# Mutating a nanobody against a Campylobacterota toxin-antitoxin protein

The target was a toxin-antitoxin system protein from Campylobacterota, or possibly one domain of it. Its binding site combined strands and loops, with hydrophobic patches lying among acidic and small polar residues.

Target sequence: MKRFDEWNDLKKDLDEKEEFVIPKEREVYWASIGENIGYEQNGKGGSFSRPVLIVKKYSKNMFFGVPLSTQIKEGSFFYNFTFLDETSNALIVQSRLFDAKRLENRLGMISEEDFENIKGKIKVLLGM

Starting nanobody (VHH): ELQLVESGGGLVQAGGSLTVSCAASHSAFWVVPTGWSRQAPGKERELVAEIKRNGRLNYADTVKGRFTISRDNAKNTLYLQMNSLKPEDTAMYYCAAKGLYSDDDGGYQYWGQGTQVTVSG

A model of the two together, with the target as the first chain:
Amino acid sequence: MKRFDEWNDLKKDLDEKEEFVIPKEREVYWASIGENIGYEQNGKGGSFSRPVLIVKKYSKNMFFGVPLSTQIKEGSFFYNFTFLDETSNALIVQSRLFDAKRLENRLGMISEEDFENIKGKIKVLLGM
Amino acid sequence: ELQLVESGGGLVQAGGSLTVSCAASHSAFWVVPTGWSRQAPGKERELVAEIKRNGRLNYADTVKGRFTISRDNAKNTLYLQMNSLKPEDTAMYYCAAKGLYSDDDGGYQYWGQGTQVTVSG
């Protein structure tokens, strides 16, 4: 059973947040992504959070991000890599716009090579 | 791979103090939640103190005010300062860390082998 009502309460708190991290490209943060519909990616735990890679900064308030997972999967929807000595998978198909208010703790920065490969996978997935 | 090694255990008189240390092998240590658990003979392992993802400290009620957890990121070392020790604190003390992607409900993924603390009465 999805925790929609619990997420709604946290969402209200996030929306009222006055201080937040300014997004920086190639950095990975824990981000509150919530409880979502169908195959859309959900966050975990009380913070409804998952690591998210910042791909493109649009402004201090908005960025395009890609959620990360430990589950290795193959195909055009995914990119497998190593980050901070952990097996990681970028969920290319789950990339979307996020507000910077969702950002929590910084985990680090991925390699330039992995970043370029991830951008390439996004481009291909979009038919560009 | 993250490896954790505890040290500093020993025999101490009730009312005394002791600091145990946990050396971590590498890089992810300061970005993941870490903590101390203990296990007395015949009992279940219990979380004693932890440093949350956001840096907030959490303590078991049985040790609040007496134990202090801290972390020296430059030395990749986690500490547990134990004051006003009681015989009930006698246990094997384990250092632990969560995985990089562990959620709030995720268990500790990395464990040391433990260091024995014995409090004589």
């Amino acid at each position: 059973m999805k925790r929609f009502d619990e997420w709604n309460d946290l969402k209200k708190d996030l929306d009222e947040k006055e201080e937040f991290v300014i997004p920086k490209e190639r950095e990975v943060y824990w981000a509150s992504i919530g409880e979502n519909i169908g195959y859309e990616q959900n966050g975990k735990g009380g913070s409804f959070s998952r690591p998210v890679l910042i791909v493109k900064k649009y402004s201090k308030n908005m960025f395009f991000g890609v959620p990360l997972s430990t589950q290795i999967k193959e195909g055009s929807f995914f990119y497998n890599f190593t980050f901070l000595d952990e097996t990681s998978n970028a969920l290319i198909v789950q990339s979307r716009l996020f507000d910077a208010k969702r950002l929590e703790n910084r985990l680090g920065m991925i390699s330039e090579e992995d970043f370029e490969n991830i951008k390439g996978k996004i481009k291909v997935l979009l038919g560009m | 791979e993250l490896q954790l090694v505890e040290s500093g255990g020993g025999l101490v008189q009730a009312g005394g103090s002791l600091t145990v240390s946990c050396a971590a092998s590498h890089s992810a240590f300061w970005v993941v939640p870490t903590g101390w658990s203990r296990q007395a003979p015949g009992k279940e392992r219990e979380l004693v103190a932890e440093i949350k993802r956001n840096g907030r400290l959490n303590y078991a009620d049985t040790v609040k005010g007496r134990f202090t957890i801290s972390r020296d990121n430059a030395k990749n070392t986690l500490y547990l300062q134990m004051n006003s020790l009681k015989p009930e604190d006698t246990a094997m003390y384990y250092c632990a860390a969560k995985g990089l992607y562990s959620d709030d409900d995720g268990g500790y993924q990395y464990w040391g082998q433990g260091t024995q603390v014995t409090v004589s009465g």

All structures and binding changes here came from computer modelling of the interface, and none was measured. Residues are numbered sequentially along each chain, without an antibody numbering scheme.

At the start, all three binding loops reached the target. V31 in CDR1 rested against target L107. R53 in CDR2 lay against target W30 and N105, made a backbone hydrogen bond to N105 and formed a salt bridge with E104. In CDR3, L100 met target F83, L84, E86 and L107, while Y101 met target P51, L68, T70 and S88. Binder D103 and D104 touched the target's K44–G46 loop, and binder Y110 hydrogen-bonded to target E86.

Each design was made from, and compared with, the best so far, called the current lead.

## Design 1: S27A

S27A was predicted to be harmless, scoring about level with the starting nanobody, which remained the lead. Neither serine nor alanine at this CDR1 position held a steady contact with the target, so the hydroxyl apparently contributed little in this setting.

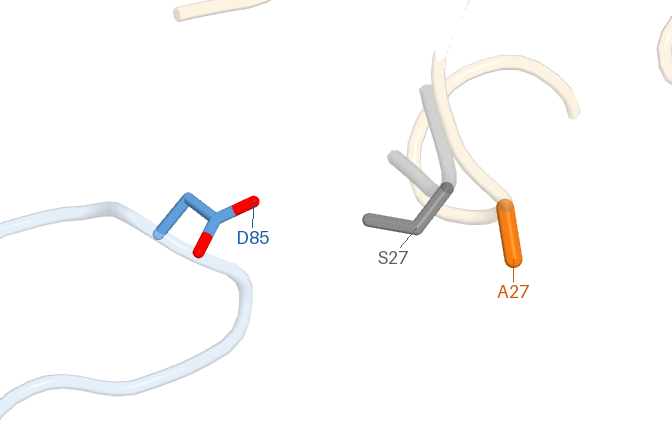
S27A near target D85, with the old side chain in gray, the new one in orange and target residues in blue. Only one of the repeated predictions is pictured each time, with dashes for its possible hydrogen bonds; the discussion ignores those that don't recur across predictions.

## Design 2: R53S + L100V + D104S

R53S + L100V + D104S scored below the current lead. The variant could not be placed reliably on the target, so its contacts were unknown. Three contacting side chains had been shortened, which may have cost the salt bridge to target E104, hydrophobic contact around F83 and L84, and a hydrogen bond to the G46 backbone.

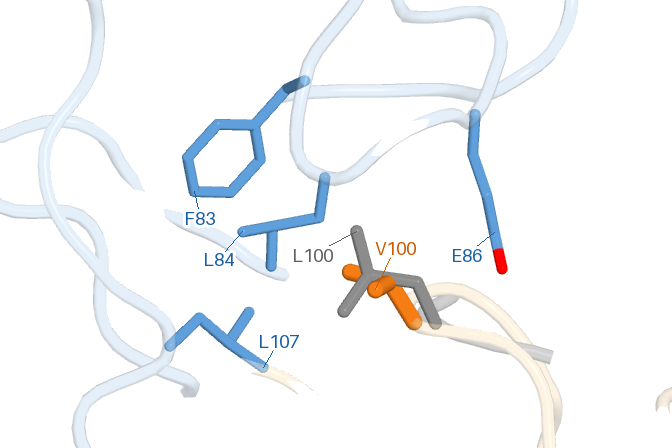
L100V among target F83, L84, E86 and L107.

## Design 3: A28S

With A28S, the modelled interface improved greatly, and this design became the current lead. Alanine in CDR1 had only grazed target L84. Serine formed a backbone-to-backbone hydrogen bond with it, and also touched and hydrogen-bonded to target E86.

Nearby, binder H26 gained a hydrogen bond to target E86, and binder S27 gained one to the L84 backbone. A small hydroxyl suits an acidic neighbour, and it probably helped settle CDR1 against this loop. That seemed to outweigh two lost hydrogen bonds, from binder R53 to target N105 and from binder Y110 to target E86.

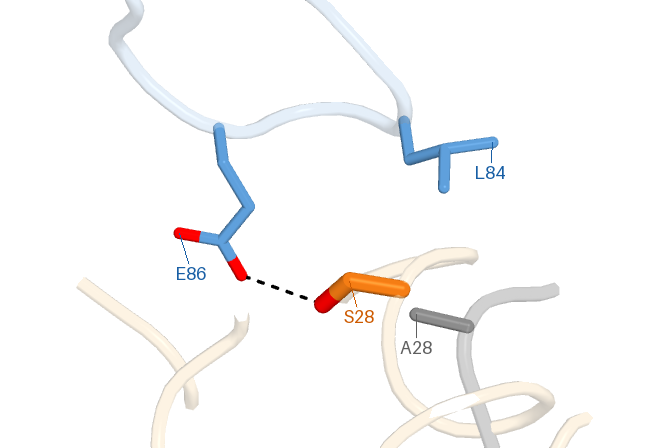
A28S beside target L84 and E86.

## Design 4: S28R + N54P + L100F

S28R + N54P + L100F underperformed badly in silico and gave no dependable model of the complex. Arginine replaced the serine bonded to target L84 and E86, and phenylalanine enlarged a side chain already fitted against target L84, E86 and L107. Proline constrained CDR2 where asparagine had brushed target N105. Crowding or backbone strain was plausible, but no single mutation could be blamed.

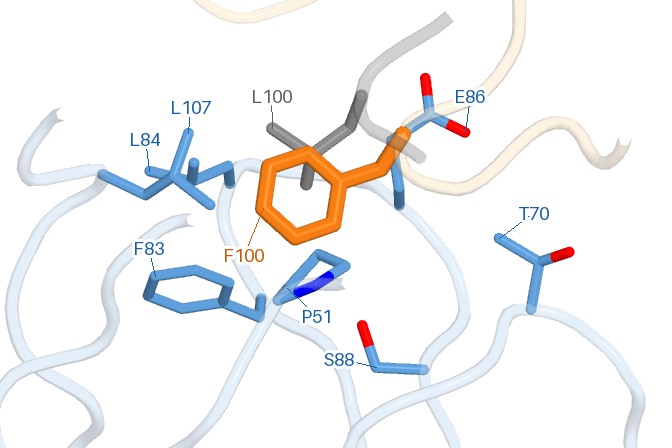
L100F with target P51, T70, F83, L84, E86, S88 and L107.

## Design 5: D103S

D103S scored above the current lead and was carried forward. In CDR3, aspartate had touched target K44 and G45, whereas serine touched only K44. The gains lay elsewhere: binder R53 added hydrogen bonds to target S47 and S49, and binder D104 settled against G45, although binder H26 lost its packing against E86. A smaller, neutral residue may have let its neighbours sit better by easing repulsion within a run of three aspartates.

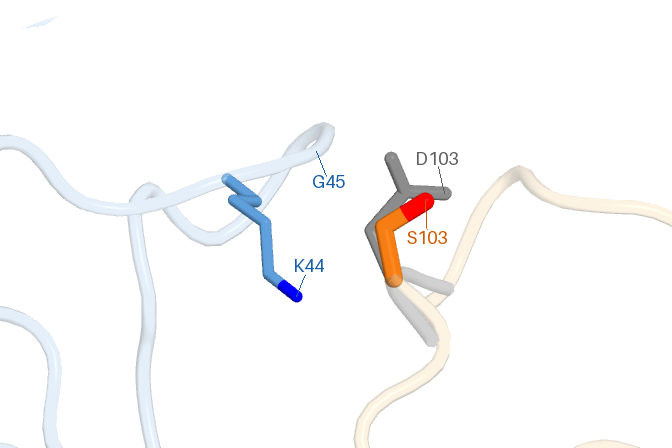
D103S next to target K44 and G45.

## Design 6: R53L

R53L was predicted to be very harmful, and the lead stayed unchanged. The CDR2 arginine had lain against target W30, hydrogen-bonded to S47 and S49, and paired with E104. No reliable binding geometry emerged for leucine. Its branched, nonpolar side chain can supply neither the charge nor those hydrogen bonds, and probably fitted poorly among the polar groups.

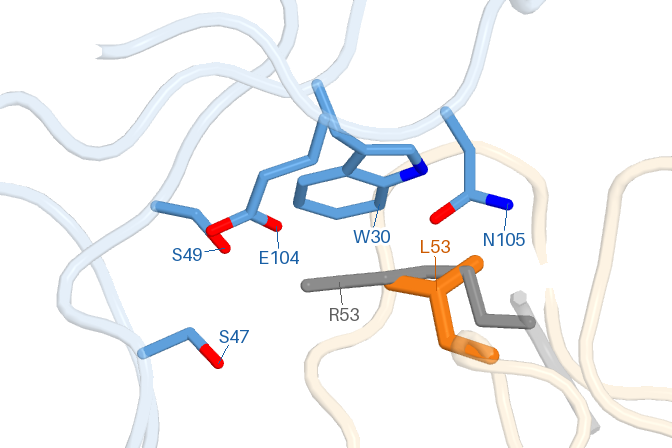
R53L with target W30, S47, S49, E104 and N105.

## Design 7: S27F + R53A + D104N

S27F + R53A + D104N scored far below the current lead, and its position on the target was uncertain. In the lead, binder S27 hydrogen-bonded to target D85, and binder D104 to target G46 and S47. The mutations removed the serine's hydroxyl, the aspartate's charge and the arginine that paired with target E104. Any of these losses could have contributed.

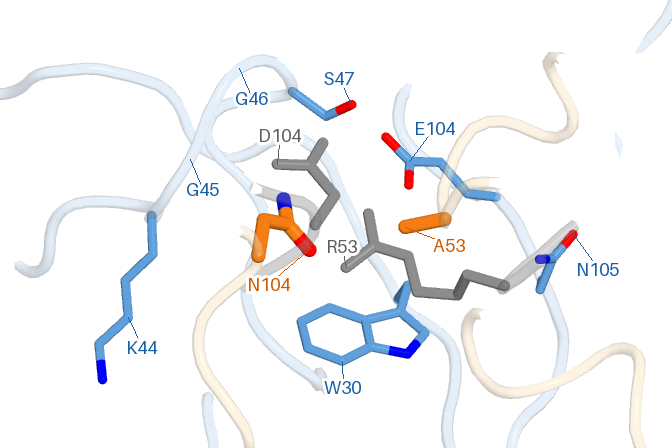
R53A + D104N with target W30, K44, G45, G46, S47, E104 and N105.

## Design 8: Y101L

Y101L underperformed the current lead by a wide margin in silico. The CDR3 tyrosine had nestled against target P51, L68, T70 and S88, with a hydrogen bond to S88 and a backbone hydrogen bond to K44. The leucine variant yielded no trustworthy complex. Being shorter and lacking both ring and hydroxyl, leucine probably could not span this partly hydrophobic, partly polar surface.

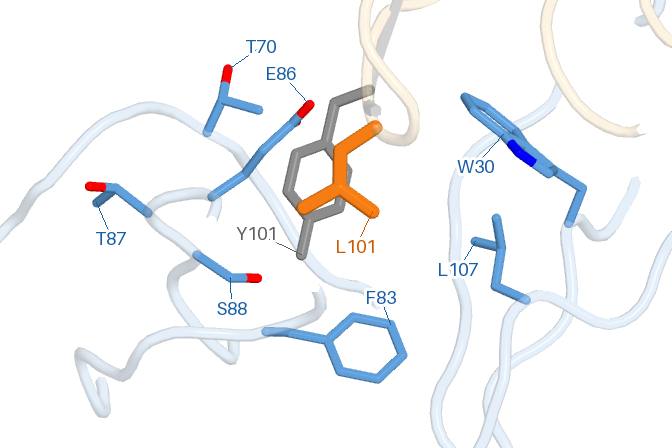
Y101L with target W30, T70, F83, E86, T87, S88 and L107.

## Design 9: H26G + W30S + K52L

H26G + W30S + K52L outperformed the current lead in silico and replaced it. Binder H26 had rested on target D85, which glycine scarcely reached. Binder positions 30 and 52 had no steady target contact before or after.

Binder S27 gained contact with target L84, and R53 recovered its backbone hydrogen bond to target N105, but binder S28 lost its bonds to L84 and E86. This mixed exchange did not clearly explain the gain.

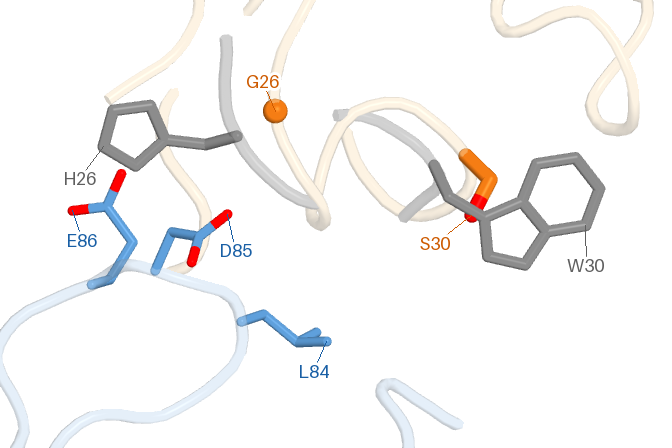
Binder mutations H26G + W30S near target L84, D85 and E86.

## Design 10: S28G + R53L + Y101F

S28G + R53L + Y101F was predicted to be strongly harmful, with no credible placement on the target. Binder S28 had by then only skimmed target L84, while Y101 still hydrogen-bonded to target S88. R53L had been very damaging alone and might have sufficed here, so the result said little about the value of the tyrosine hydroxyl.

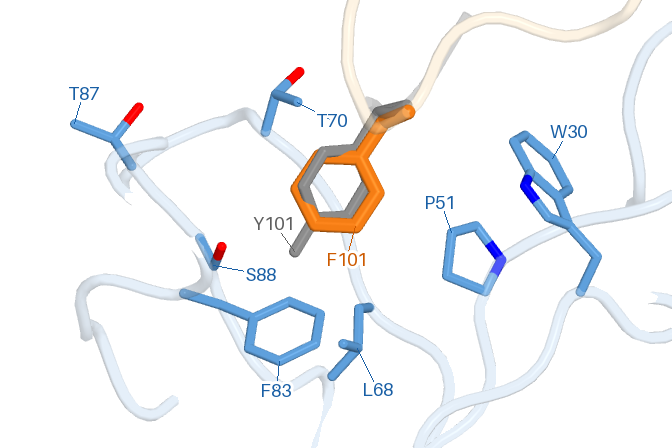
Y101F with target W30, P51, L68, T70, F83, T87 and S88.

## Design 11: S28T + Y101H + Y110D

The combination S28T + Y101H + Y110D made the modelled interface deteriorate sharply. Threonine touched target E86, and histidine kept tyrosine's contacts with target P51, L68, S69, T70 and S88, adding a backbone hydrogen bond to K44. Aspartate at binder position 110 lost the bond to target E86.

Binder S27, R53 and D104 each lost a hydrogen bond as well, though D105 gained one. The smaller ring may have packed less fully, or the new aspartate may have been repelled by target E86, but these effects could not be separated.

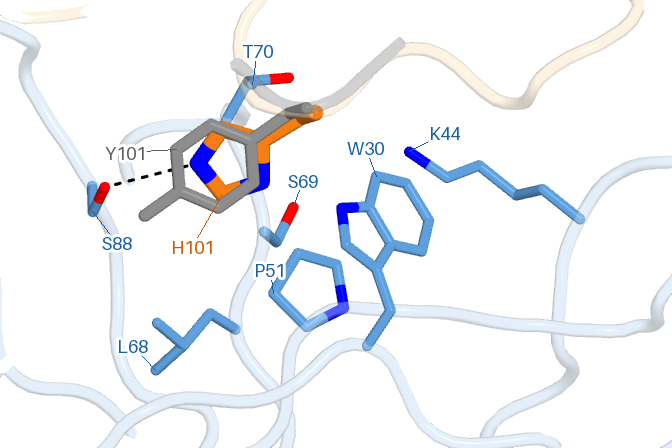
Y101H with target W30, K44, P51, L68, S69, T70 and S88.

## Design 12: L52K

The reversion L52K scored about the same as the current lead, which kept its leucine. Neither residue at this CDR2 position steadily touched the target. The gain in design 9 therefore probably came from one or both of its CDR1 mutations.

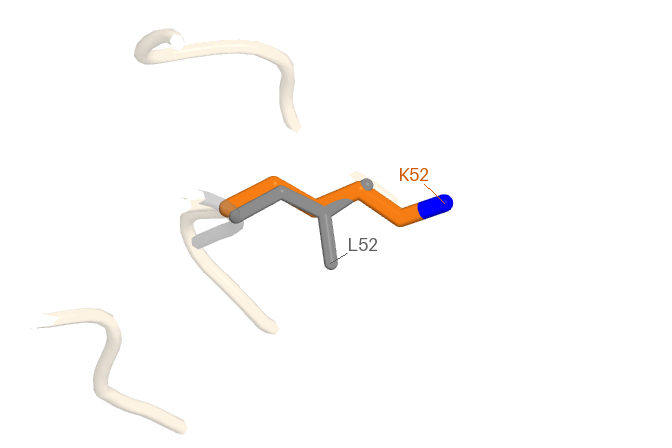
L52K, with no target residue close enough to be drawn.

## Design 13: G26H + S27N + S30G

G26H + S27N + S30G was predicted to be helpful and became the current lead. The restored histidine lay against target D85 and E86 and hydrogen-bonded to E86. Asparagine kept serine's contact with target L84 and both hydrogen bonds to D85, and added packing against D85. Binder position 30 still made no steady contact.

Binder S28 regained its bonds to target L84 and E86, while R53 lost its backbone bond to target N105. Three consecutive polar residues now engaged the acidic loop, a likely source of the gain, though no single mutation could take the credit.

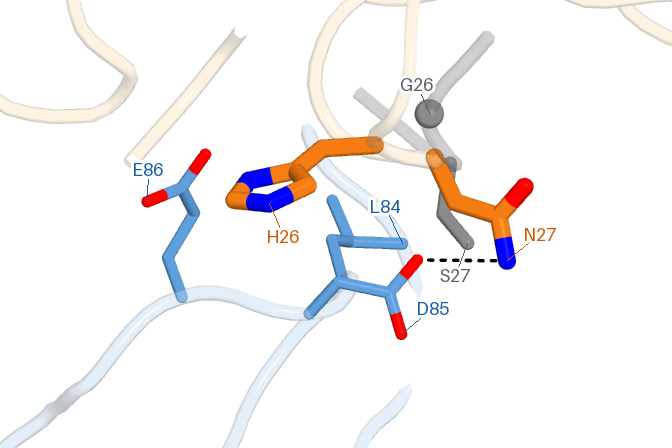
G26H + S27N alongside target L84, D85 and E86.

## Design 14: N27R + V31Y + D105L

N27R + V31Y + D105L scored below the current lead. Arginine kept the backbone hydrogen bond to target D85 but lost the other, despite its complementary charge. Tyrosine reached target L84 as well as L107, and leucine reached target G46 as well as G45. Meanwhile, binder L100 lost target F83, and binder S103 lost K44. The bulkier residues may have made their new contacts at the expense of better ones.

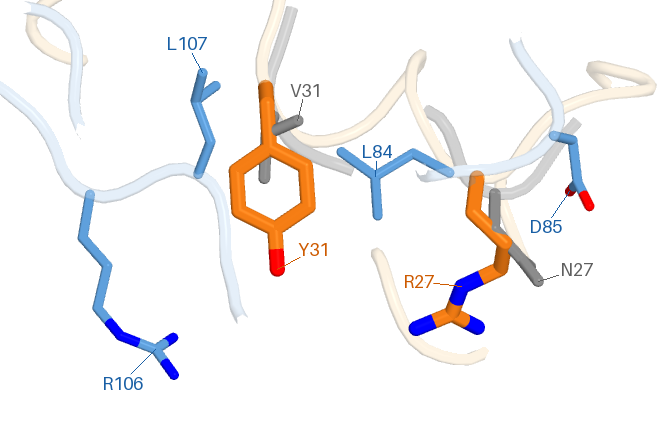
N27R + V31Y with target L84, D85, R106 and L107.

## Design 15: H26G + N27S + G107P

With H26G + N27S + G107P, the modelled interface deteriorated, so the lead was retained. Glycine gave up histidine's hold on target E86 and hardly reached D85, while serine kept asparagine's contacts. Binder position 107 in CDR3 had no steady contact as either glycine or proline.

As in design 9, binder S28 lost its bonds to target L84 and E86 when H26 was absent, suggesting that histidine supported it. That earlier design had nevertheless improved, so the other mutations, including the rigid proline, may also have mattered.

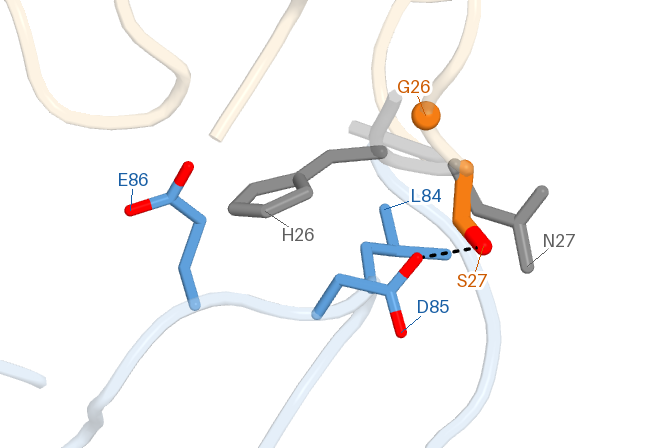
H26G + N27S beside target L84, D85 and E86.

## Design 16: S28L

S28L scored far below the current lead. Leucine lost serine's hydrogen bonds to target L84 and E86 and made only glancing contact with L84. Neighbouring binder N27 also lost its contact with L84 and its bonds to D85. A bulky nonpolar residue probably kept this stretch of CDR1 from lying close to the acidic loop.

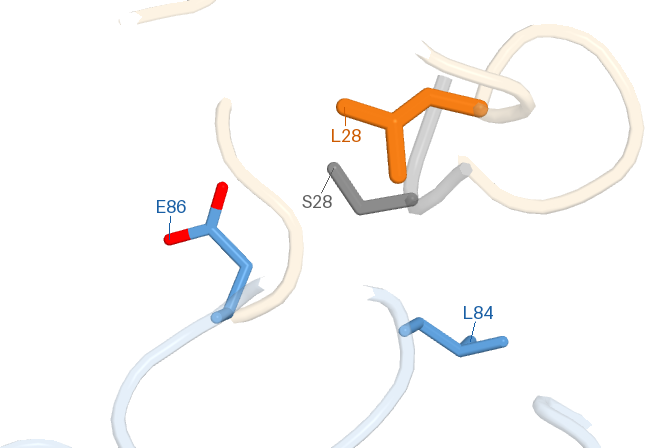
S28L near target L84 and E86.

## Design 17: R53G

R53G underperformed in silico and was not kept. Glycine made a backbone hydrogen bond to target N105 but lost arginine's contacts with W30, S47, S49 and E104. The penalty was milder than that of R53L on an earlier lead, perhaps because glycine simply vacated the site, whereas leucine placed nonpolar bulk among polar groups.

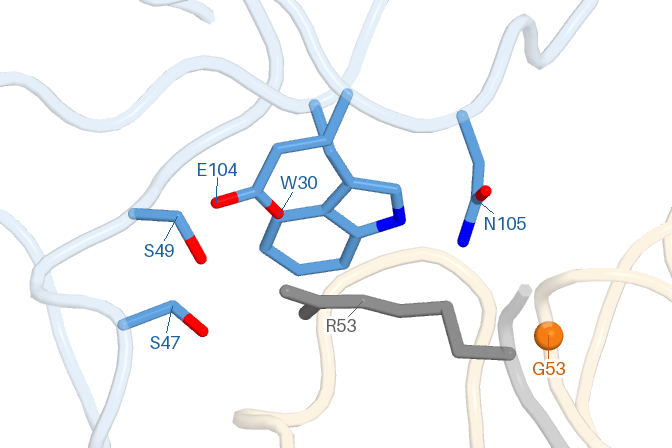
R53G with target W30, S47, S49, E104 and N105.

## The final nanobody

Design 13 was the best overall. It scored far above the start, and its interface was predicted with confidence. Its net mutations were S27N + A28S + W30G + K52L + D103S.

Final sequence: ELQLVESGGGLVQAGGSLTVSCAASHNSFGVVPTGWSRQAPGKERELVAEILRNGRLNYADTVKGRFTISRDNAKNTLYLQMNSLKPEDTAMYYCAAKGLYSSDDGGYQYWGQGTQVTVSG

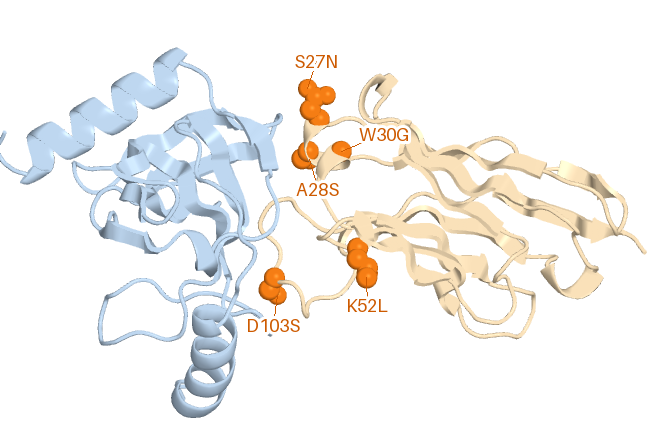
The final complex, with the target in pale blue, the binder in pale orange and side chains that differ from the start as orange spheres.

## What this target wants from a binder

The predictions favored a polar CDR1 stretch, H26, N27 and S28, against target L84, D85 and E86. The clearest evidence was at binder position 28, where small, hydrogen-bonding serine scored far above both alanine and leucine. In CDR2, they favored arginine at position 53, long enough to lie on target W30 while bonding to S47, S49 and E104.

In CDR3, the favored arrangement put tyrosine at position 101 against target P51, L68, S69, T70 and S88, and small, neutral serine at 103 beside target K44. Binder V31 and L100 supplied hydrophobic contact around target L107, and binder D104 hydrogen-bonded to target G46 and S47, although these three were only ever mutated in combinations. Binder position 52 accepted either lysine or leucine.

The predictions argued against leucine at binder positions 28, 53 or 101, and against removing the arginine side chain. More tentatively, they disfavored extra bulk where smaller residues already fitted.